Interviewer: Two tryptophans stand side by side in the loops of this site, on a DUF551 domain-containing protein. Before we discuss what might sit against them, here are the two chains.
Target sequence: MSEYQNGYRPMSEAPRDGTQIQVARYNGCGWEYDVVWWTVHSKYPWSSEGNAYVDDRFDAWRHLQPPYEVSE
Starting binder, a 77-residue minibinder: LSESQLRNNLIRAKKRVRILKAGGVREYKNKPSDMSDKEIKEYNILEAKQLLETIIKSKNKKFLKEAKRLLKIVKKQ

Here is the predicted structure of the unmutated complex.
Amino acid sequence: MSEYQNGYRPMSEAPRDGTQIQVARYNGCGWEYDVVWWTVHSKYPWSSEGNAYVDDRFDAWRHLQPPYEVSE
Amino acid sequence: LSESQLRNNLIRAKKRVRILKAGGVREYKNKPSDMSDKEIKEYNILEAKQLLETIIKSKNKKFLKEAKRLLKIVKKQ
Repeated sequence: MSEYQNGYRPMSEAPRDGTQIQVARYNGCGWEYDVVWWTVHSKYPWSSEGNAYVDDRFDAWRHLQPPYEVSE
Repeated sequence: LSESQLRNNLIRAKKRVRILKAGGVREYKNKPSDMSDKEIKEYNILEAKQLLETIIKSKNKKFLKEAKRLLKIVKKQ
């Protein structure tokens, strides 16, 4: 069992309140990443700009971290 | 949710509203093969509602009025 790194946490801990999160999935050859949020949908609850994913698609999540702060 | 997250939610909701008003469906890079055009439209409606409701719950004055306006449009779908 690998230990989570770089701020990643198990998907069981992922927020399901509409917060946008960074997710990662190991596909056997490497890591695939997206930014998703929870939609209350019976089959495809993880939504992104161009995709919809099943609940168990991703292995890990972390908070989005902007490269720098922007004040308004 | 941060202000950046709320802004992104609003942008995404606006995109869904434009697609819904045009009668189309959201293009997916990896389209679920078992969803019809009707099911994709229903998914877009559900998603838009949830995005907008998240903004309204935040009570962030900057986005609240526009989020309520868009939600009224989505509810007519």

Designer: Those tryptophans are target W37 and W38. Around them lie target Q20, the polar stretch S47 to N51, and an exposed aromatic, Y44. In the starting model, binder helix 1 runs along target Q20 and E49, a binder loop covers target Y44, and helix 2 crosses target W37 to H41. Nothing here comes from the bench: the structures are modelled, and every effect on binding is a computed estimate.

Interviewer: Start with N9→H + T54→I. Binder N9, on helix 1, hydrogen-bonds to target Q20, while T54, on helix 2, only grazes target D17. What happens?

Designer: Together they are predicted to boost binding greatly, and this mutant becomes the current lead. H9 now hydrogen-bonds to the backbone of target G18 and packs against target Q20 and W37. I54 still only grazes target D17 and G18. An aromatic ring probably suits W37, but the pair can't be separated.

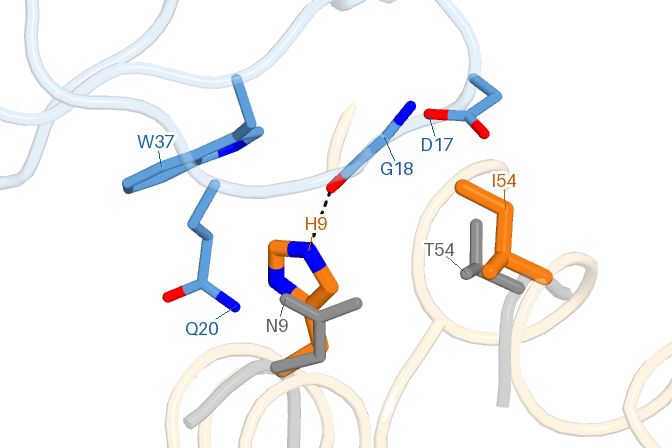
N9→H + T54→I beside target D17, G18, Q20 and W37, with the old side chains gray, the new ones orange and the target's residues blue. In every panel, a dashed line is a polar contact in that particular model; the description keeps to bonds found in a majority of the models.

Interviewer: Next, Q5→S + L46→F. Q5 is on helix 1 against target Q20, and L46 is on helix 2 against target T39 and H41.

Designer: This mutant is predicted to be strongly deleterious, so the lead stands. S5 keeps only its backbone hydrogen bond to target Q20; the side chain's hydrogen bonds and its packing on T19 and Q20 disappear. F46 still packs on T39 and H41 and adds V40. Serine is probably too short to replace glutamine here, though F46 could share the blame.

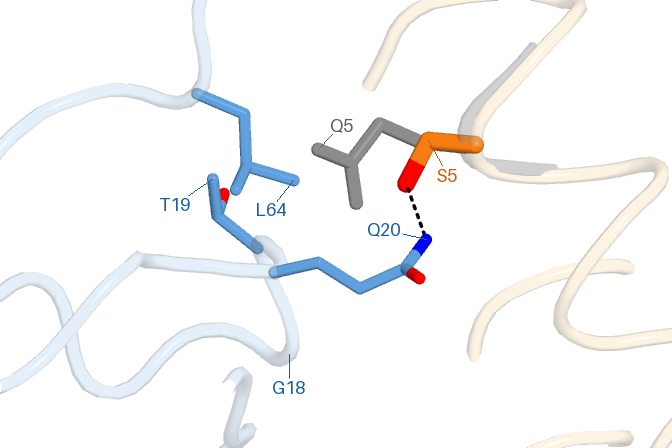
Q5→S near target G18, T19, Q20 and L64.

Interviewer: And N30→G + E47→D? The first is in the loop, where the backbone of N30 hydrogen-bonds to target N51. The second is on helix 2, where E47 hydrogen-bonds to target W37 and S47.

Designer: Predicted binding diminishes, and the lead is unchanged. G30 merely brushes target G50, N51 and A52. D47 keeps both of the glutamate's hydrogen bonds and adds one to target T39, so the contacts at 47 don't explain the drop. Losing the loop's hydrogen bond may contribute.

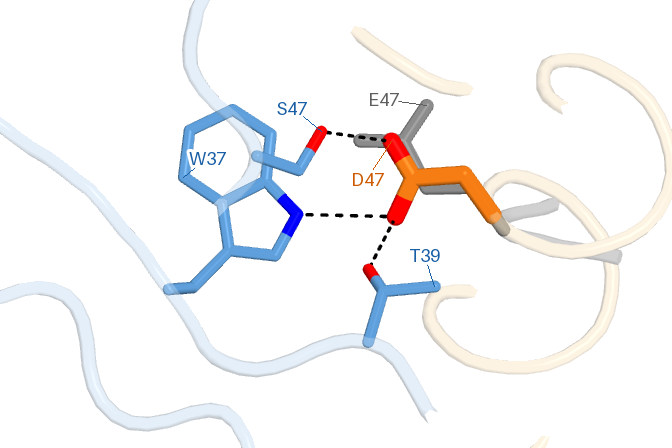
E47→D near target W37, T39 and S47.

Interviewer: Suppose E47→N is made alone, removing the charge and shortening the side chain.

Designer: That is predicted to be deleterious too, and here the substitution stands by itself. Yet N47 still hydrogen-bonds to target W37 and S47, and even packs on W37. The contact list offers no reason; the missing charge or length is a possible one.

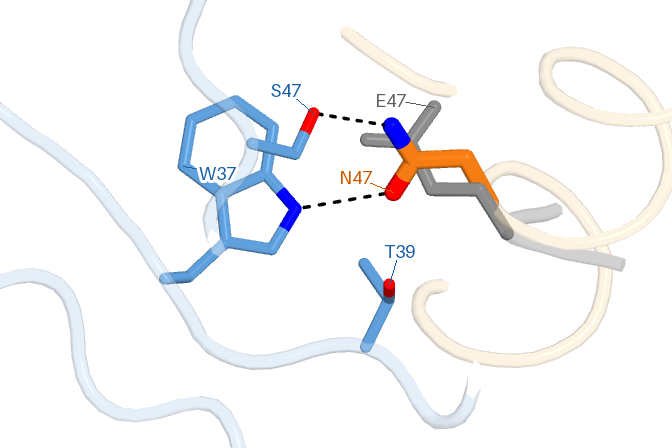
E47→N near target W37, T39 and S47.

Interviewer: What about M35→S + L46→F? M35 is a loop residue lying on target Y44.

Designer: A large predicted loss; the lead stays put. S35 has no steady contact with the target, and neighbouring D34 loses its salt bridge to target K43 and its hydrogen bond to Y44. F46 again reaches V40 as well as T39 and H41. Small, polar serine likely can't replace methionine's greasy cover on Y44, but the two changes remain entangled.

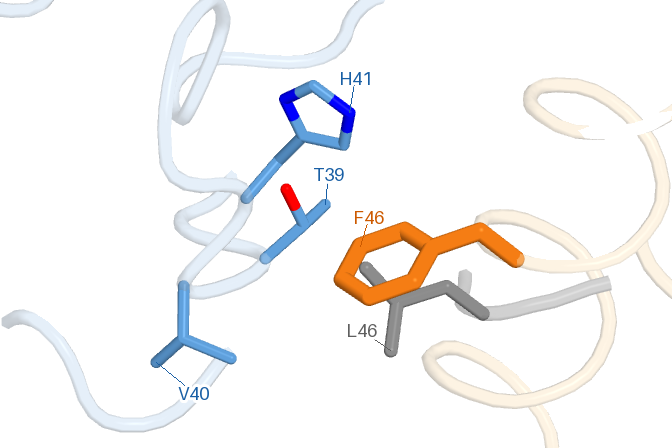
L46→F near target T39, V40 and H41.

Interviewer: K31→W puts a large aromatic in the loop, where the lysine has no steady contact with the target.

Designer: It is predicted to be beneficial, and the mutant becomes the current lead. W31 packs on target A52. Nearby, K29 gains hydrogen bonds to target S47 and the backbone of S48, and packs on N51. The likely reason is added nonpolar contact where there was none.

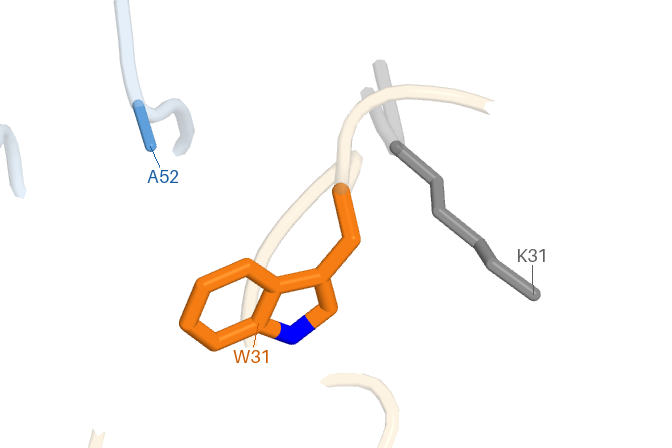
K31→W beside target A52.

Interviewer: With W31 in place, does E47→N look any different? E47 now also packs on target T39.

Designer: No, the prediction is again a loss, and the lead holds. N47 retains the hydrogen bonds to target W37 and S47 but trades T39 for packing on W37. Meanwhile K29 drops its hydrogen bonds to S47 and S48. Asparagine's shorter, neutral side chain again seems a poorer fit.

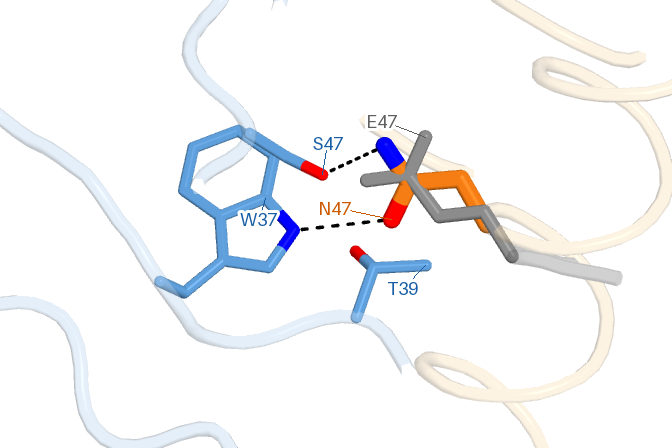
E47→N, with W31 present, near target W37, T39 and S47.

Interviewer: Then D37→K + E47→N, where D37 is on helix 2 and away from the target.

Designer: Also deleterious by prediction, with no change of lead. K37 makes no steady contact, just like D37. N47 packs on target W37 and hydrogen-bonds to T39, losing its hydrogen bonds to W37 and S47. Since E47→N alone is already predicted to hurt, K37 need not be at fault.

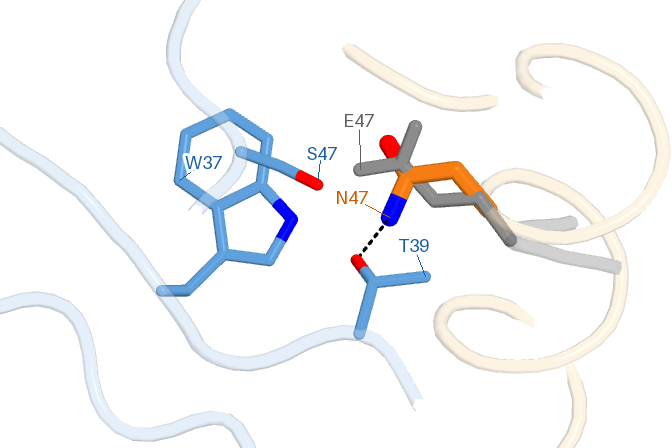
E47→N, made together with D37→K, near target W37, T39 and S47.

Interviewer: K29→A + Q50→Y changes the loop lysine and a helix 2 glutamine that packs on target T39 and hydrogen-bonds to the backbone of V40.

Designer: Binding is predicted to diminish, so this mutant is set aside. A29 loses every steady contact, including those with target S47, S48, G50 and N51. Y50 gains a good deal, packing on G18, W38, T39 and V40 and hydrogen-bonding to the backbones of G18 and W38. Alanine's missing amine may outweigh that, but the pair leaves it open.

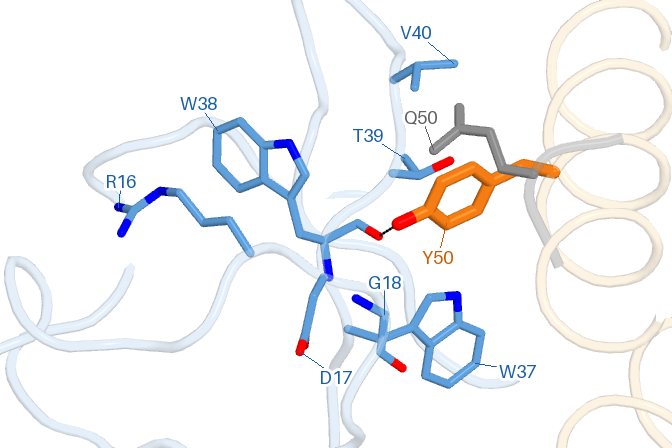
Q50→Y near target G18, W37, W38, T39 and V40.

Interviewer: I54→D places a negative charge at the edge of the site.

Designer: It is predicted to be deleterious, and the lead keeps I54. D54 grazes target D17 and G18 just as isoleucine does, but Q5 loses its backbone hydrogen bond to target Q20 and the one its side chain makes to Q20's backbone. Like charges near D17 are a plausible cause.

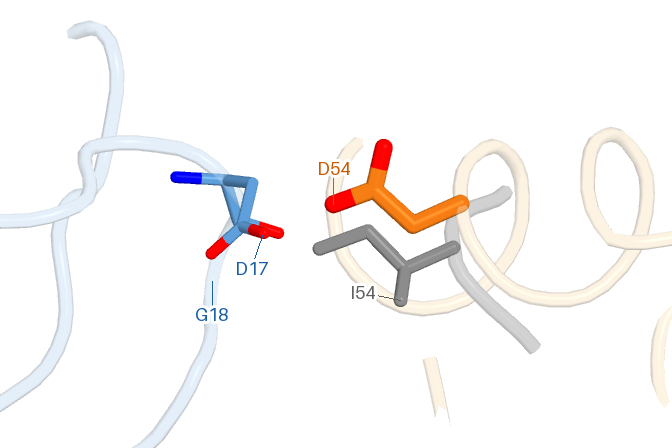
I54→D near target D17 and G18.

Interviewer: I73→E lies on helix 3, with no steady target contact.

Designer: Predicted to be neutral, so the lead is kept. E73 doesn't touch the target either, which fits the flat result.

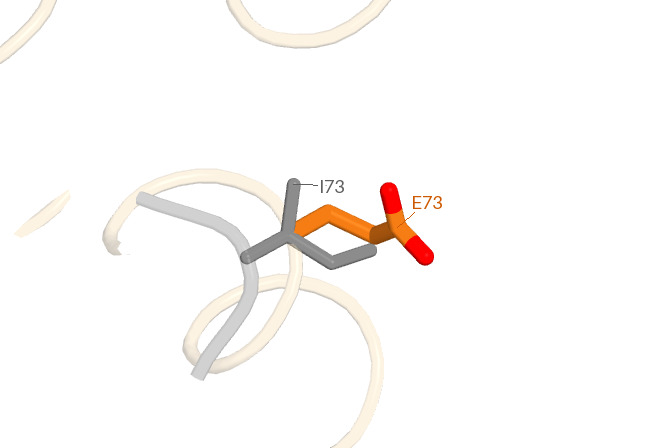
I73→E on helix 3, with no target residue close enough to be drawn.

Interviewer: Two tyrosines next: N30→Y + E47→Y.

Designer: The mutant is predicted to be much worse, and the lead remains. Y30 gives up the backbone pairing with target G50 and packs on N51. Y47 packs on W37 and S47 but has none of the glutamate's hydrogen bonds. K29 also loses its contacts with S47, S48 and N51. Ring packing apparently doesn't repay the polar losses, whichever tyrosine matters more.

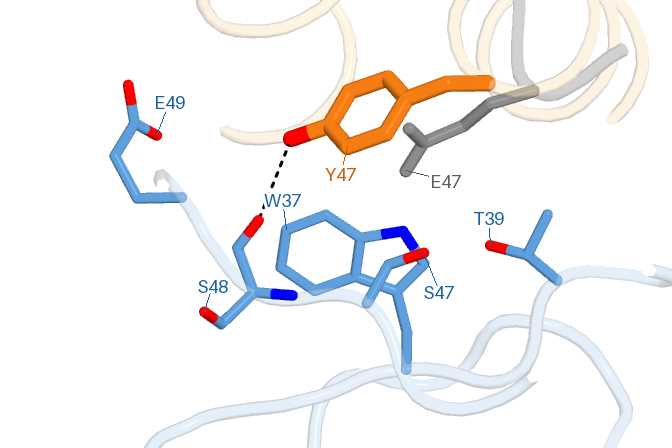
E47→Y near target W37, T39, S47, S48 and E49.

Interviewer: K29→I + Q50→Y keeps more bulk at 29 than alanine does.

Designer: It is still predicted to be deleterious, leaving the lead as it is. I29 packs on target G50 and N51 as the lysine does, but can't hydrogen-bond to S47 or S48. Y50 makes the same broad contacts as before. The lost polar contacts at 29 are a reasonable suspect, with Y50 not cleared.

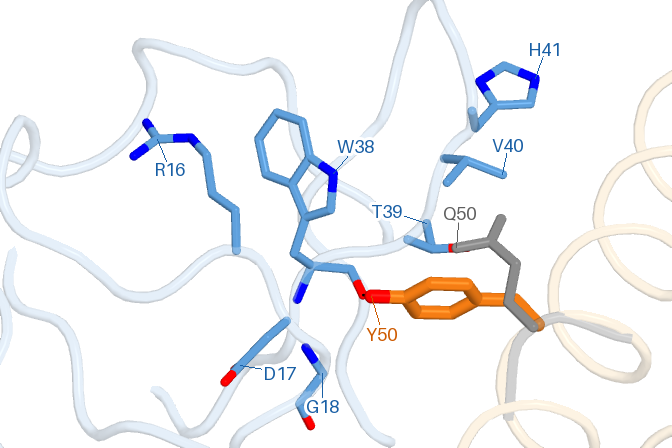
Q50→Y, made together with K29→I, near target G18, W38, T39 and V40.

Interviewer: Consider P32→F + Q50→T, with P32 on target Y44.

Designer: A steep predicted drop, and no new lead. F32 holds Y44 and adds A52. T50 still packs on T39 but loses the hydrogen bond to V40's backbone, and K29's hydrogen bonds to S47 and S48 go as well. Threonine may be too short at 50, though F32 could equally be disturbing the loop.

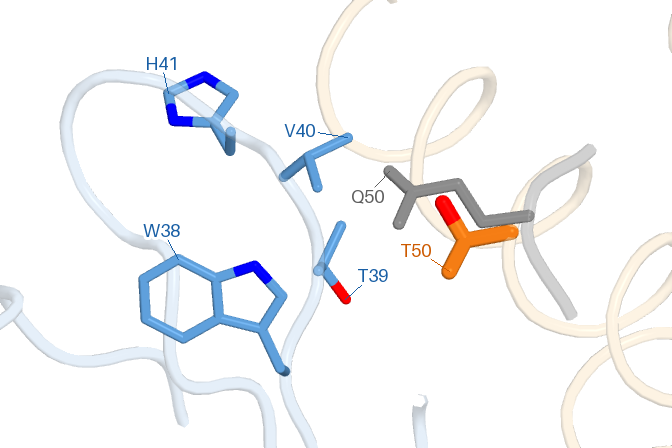
Q50→T near target W38, T39, V40 and H41.

Interviewer: L1→R + D34→Q moves charge around. L1 packs on target T19; D34 has a salt bridge to target K43 and touches Y44.

Designer: The sum is predicted to be neutral, and the lead stays. R1 gains a salt bridge to target D17 and a hydrogen bond to T19, while Q34 keeps only a hydrogen bond to Y44. One salt bridge gained and one lost may cancel out.

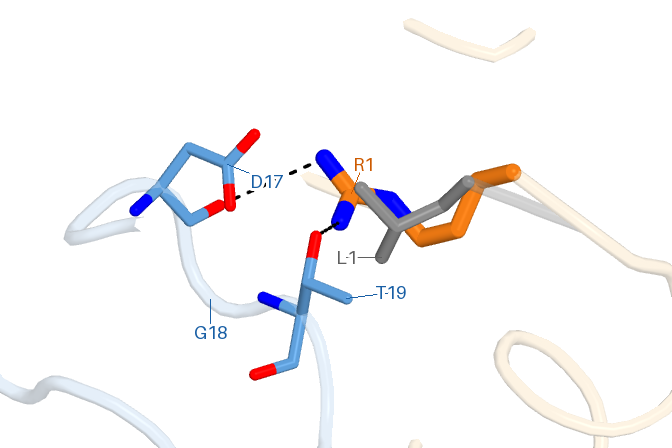
L1→R near target D17, G18 and T19.

Interviewer: Would an aromatic serve better at that end, as in L1→F + E3→D? E3 sits near target E72, which has the same charge.

Designer: Neither better nor worse, by prediction; the lead is unchanged. F1 packs on target D17, G18 and T19, and D3 no longer sits close to E72. Why these apparent improvements yield nothing isn't clear from the contacts.

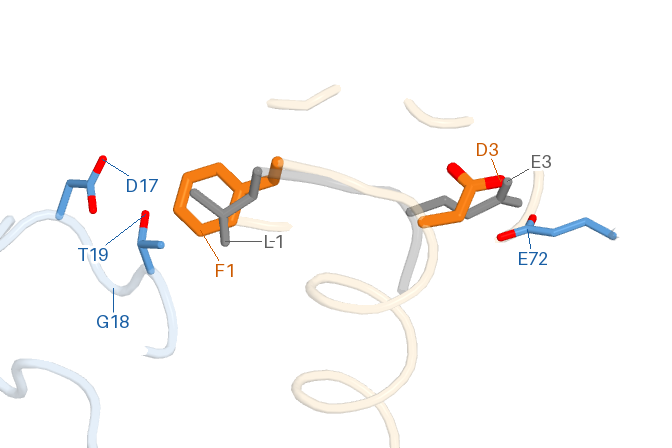
L1→F + E3→D near target D17, G18, T19 and E72.

Interviewer: R16→I + Y28→N touches two binder residues at the rim: R16 grazes target W37, and Y28 grazes E49 and G50.

Designer: The pair is predicted to be beneficial and becomes the current lead. Oddly, the contacts shrink: I16 has no steady one and N28 only brushes E49. They don't explain the gain, nor which substitution brings it.

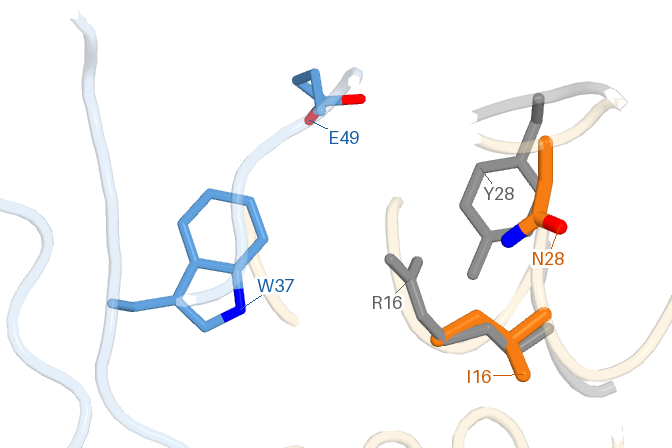
R16→I + Y28→N near target W37 and E49.

Interviewer: Last, R18→K + Q50→F. R18 has no steady target contact, and Q50 hydrogen-bonds to the backbones of target W38 and V40.

Designer: Predicted binding is about level, so the lead stands. K18 stays clear of the target. F50 gives up those hydrogen bonds but packs on D17, W38, T39 and V40, which may compensate.

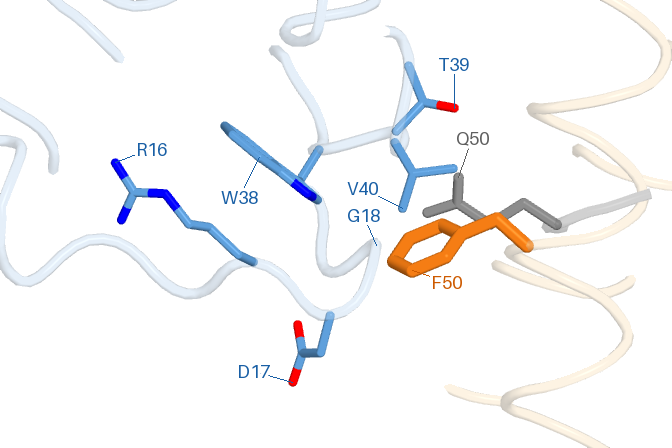
Q50→F near target D17, G18, W38, T39 and V40.

Interviewer: So which design finishes on top?

Designer: The one carrying N9→H, T54→I, K31→W, R16→I and Y28→N, predicted to bind far better than the start.
Final binder: LSESQLRNHLIRAKKIVRILKAGGVRENKNWPSDMSDKEIKEYNILEAKQLLEIIIKSKNKKFLKEAKRLLKIVKKQ

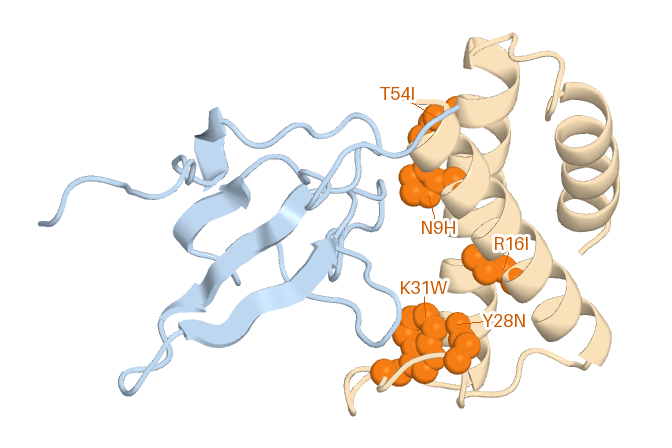
The whole final complex, with the target pale blue, the binder pale orange and the side chains that differ from the start shown as orange spheres.

Interviewer: What, then, does this target want from a binder?

Designer: The predictions favor a mixed surface. Against target Q20 and W37, they favor a side chain at 5 long enough to hydrogen-bond, and histidine at 9, though each was judged alongside another change. Position 47 is the firmest lesson: glutamate is favored, asparagine alone is predicted to hurt, and no mutant with aspartate or tyrosine there does better.

Over target Y44 and A52, they favor nonpolar cover: M35 and P32 in the loop, Y43 from helix 2, and W31, whose benefit is isolated. K29 seems worth keeping for its polar contacts with S47 and S48, although both of its replacements came with Q50→Y. At 46, leucine is the safer choice, since phenylalanine appears in two large losses, never alone.

Some places look forgiving. Position 50 accepts phenylalanine alongside R18→K, position 1 tolerates different side chains in paired changes, and 73 lies out of reach. What to avoid is a negative charge at 54, near target D17, and trading loop or helix 2 hydrogen bonds for bulk alone. The gain from I16 and N28 is a reminder that contacts don't account for everything.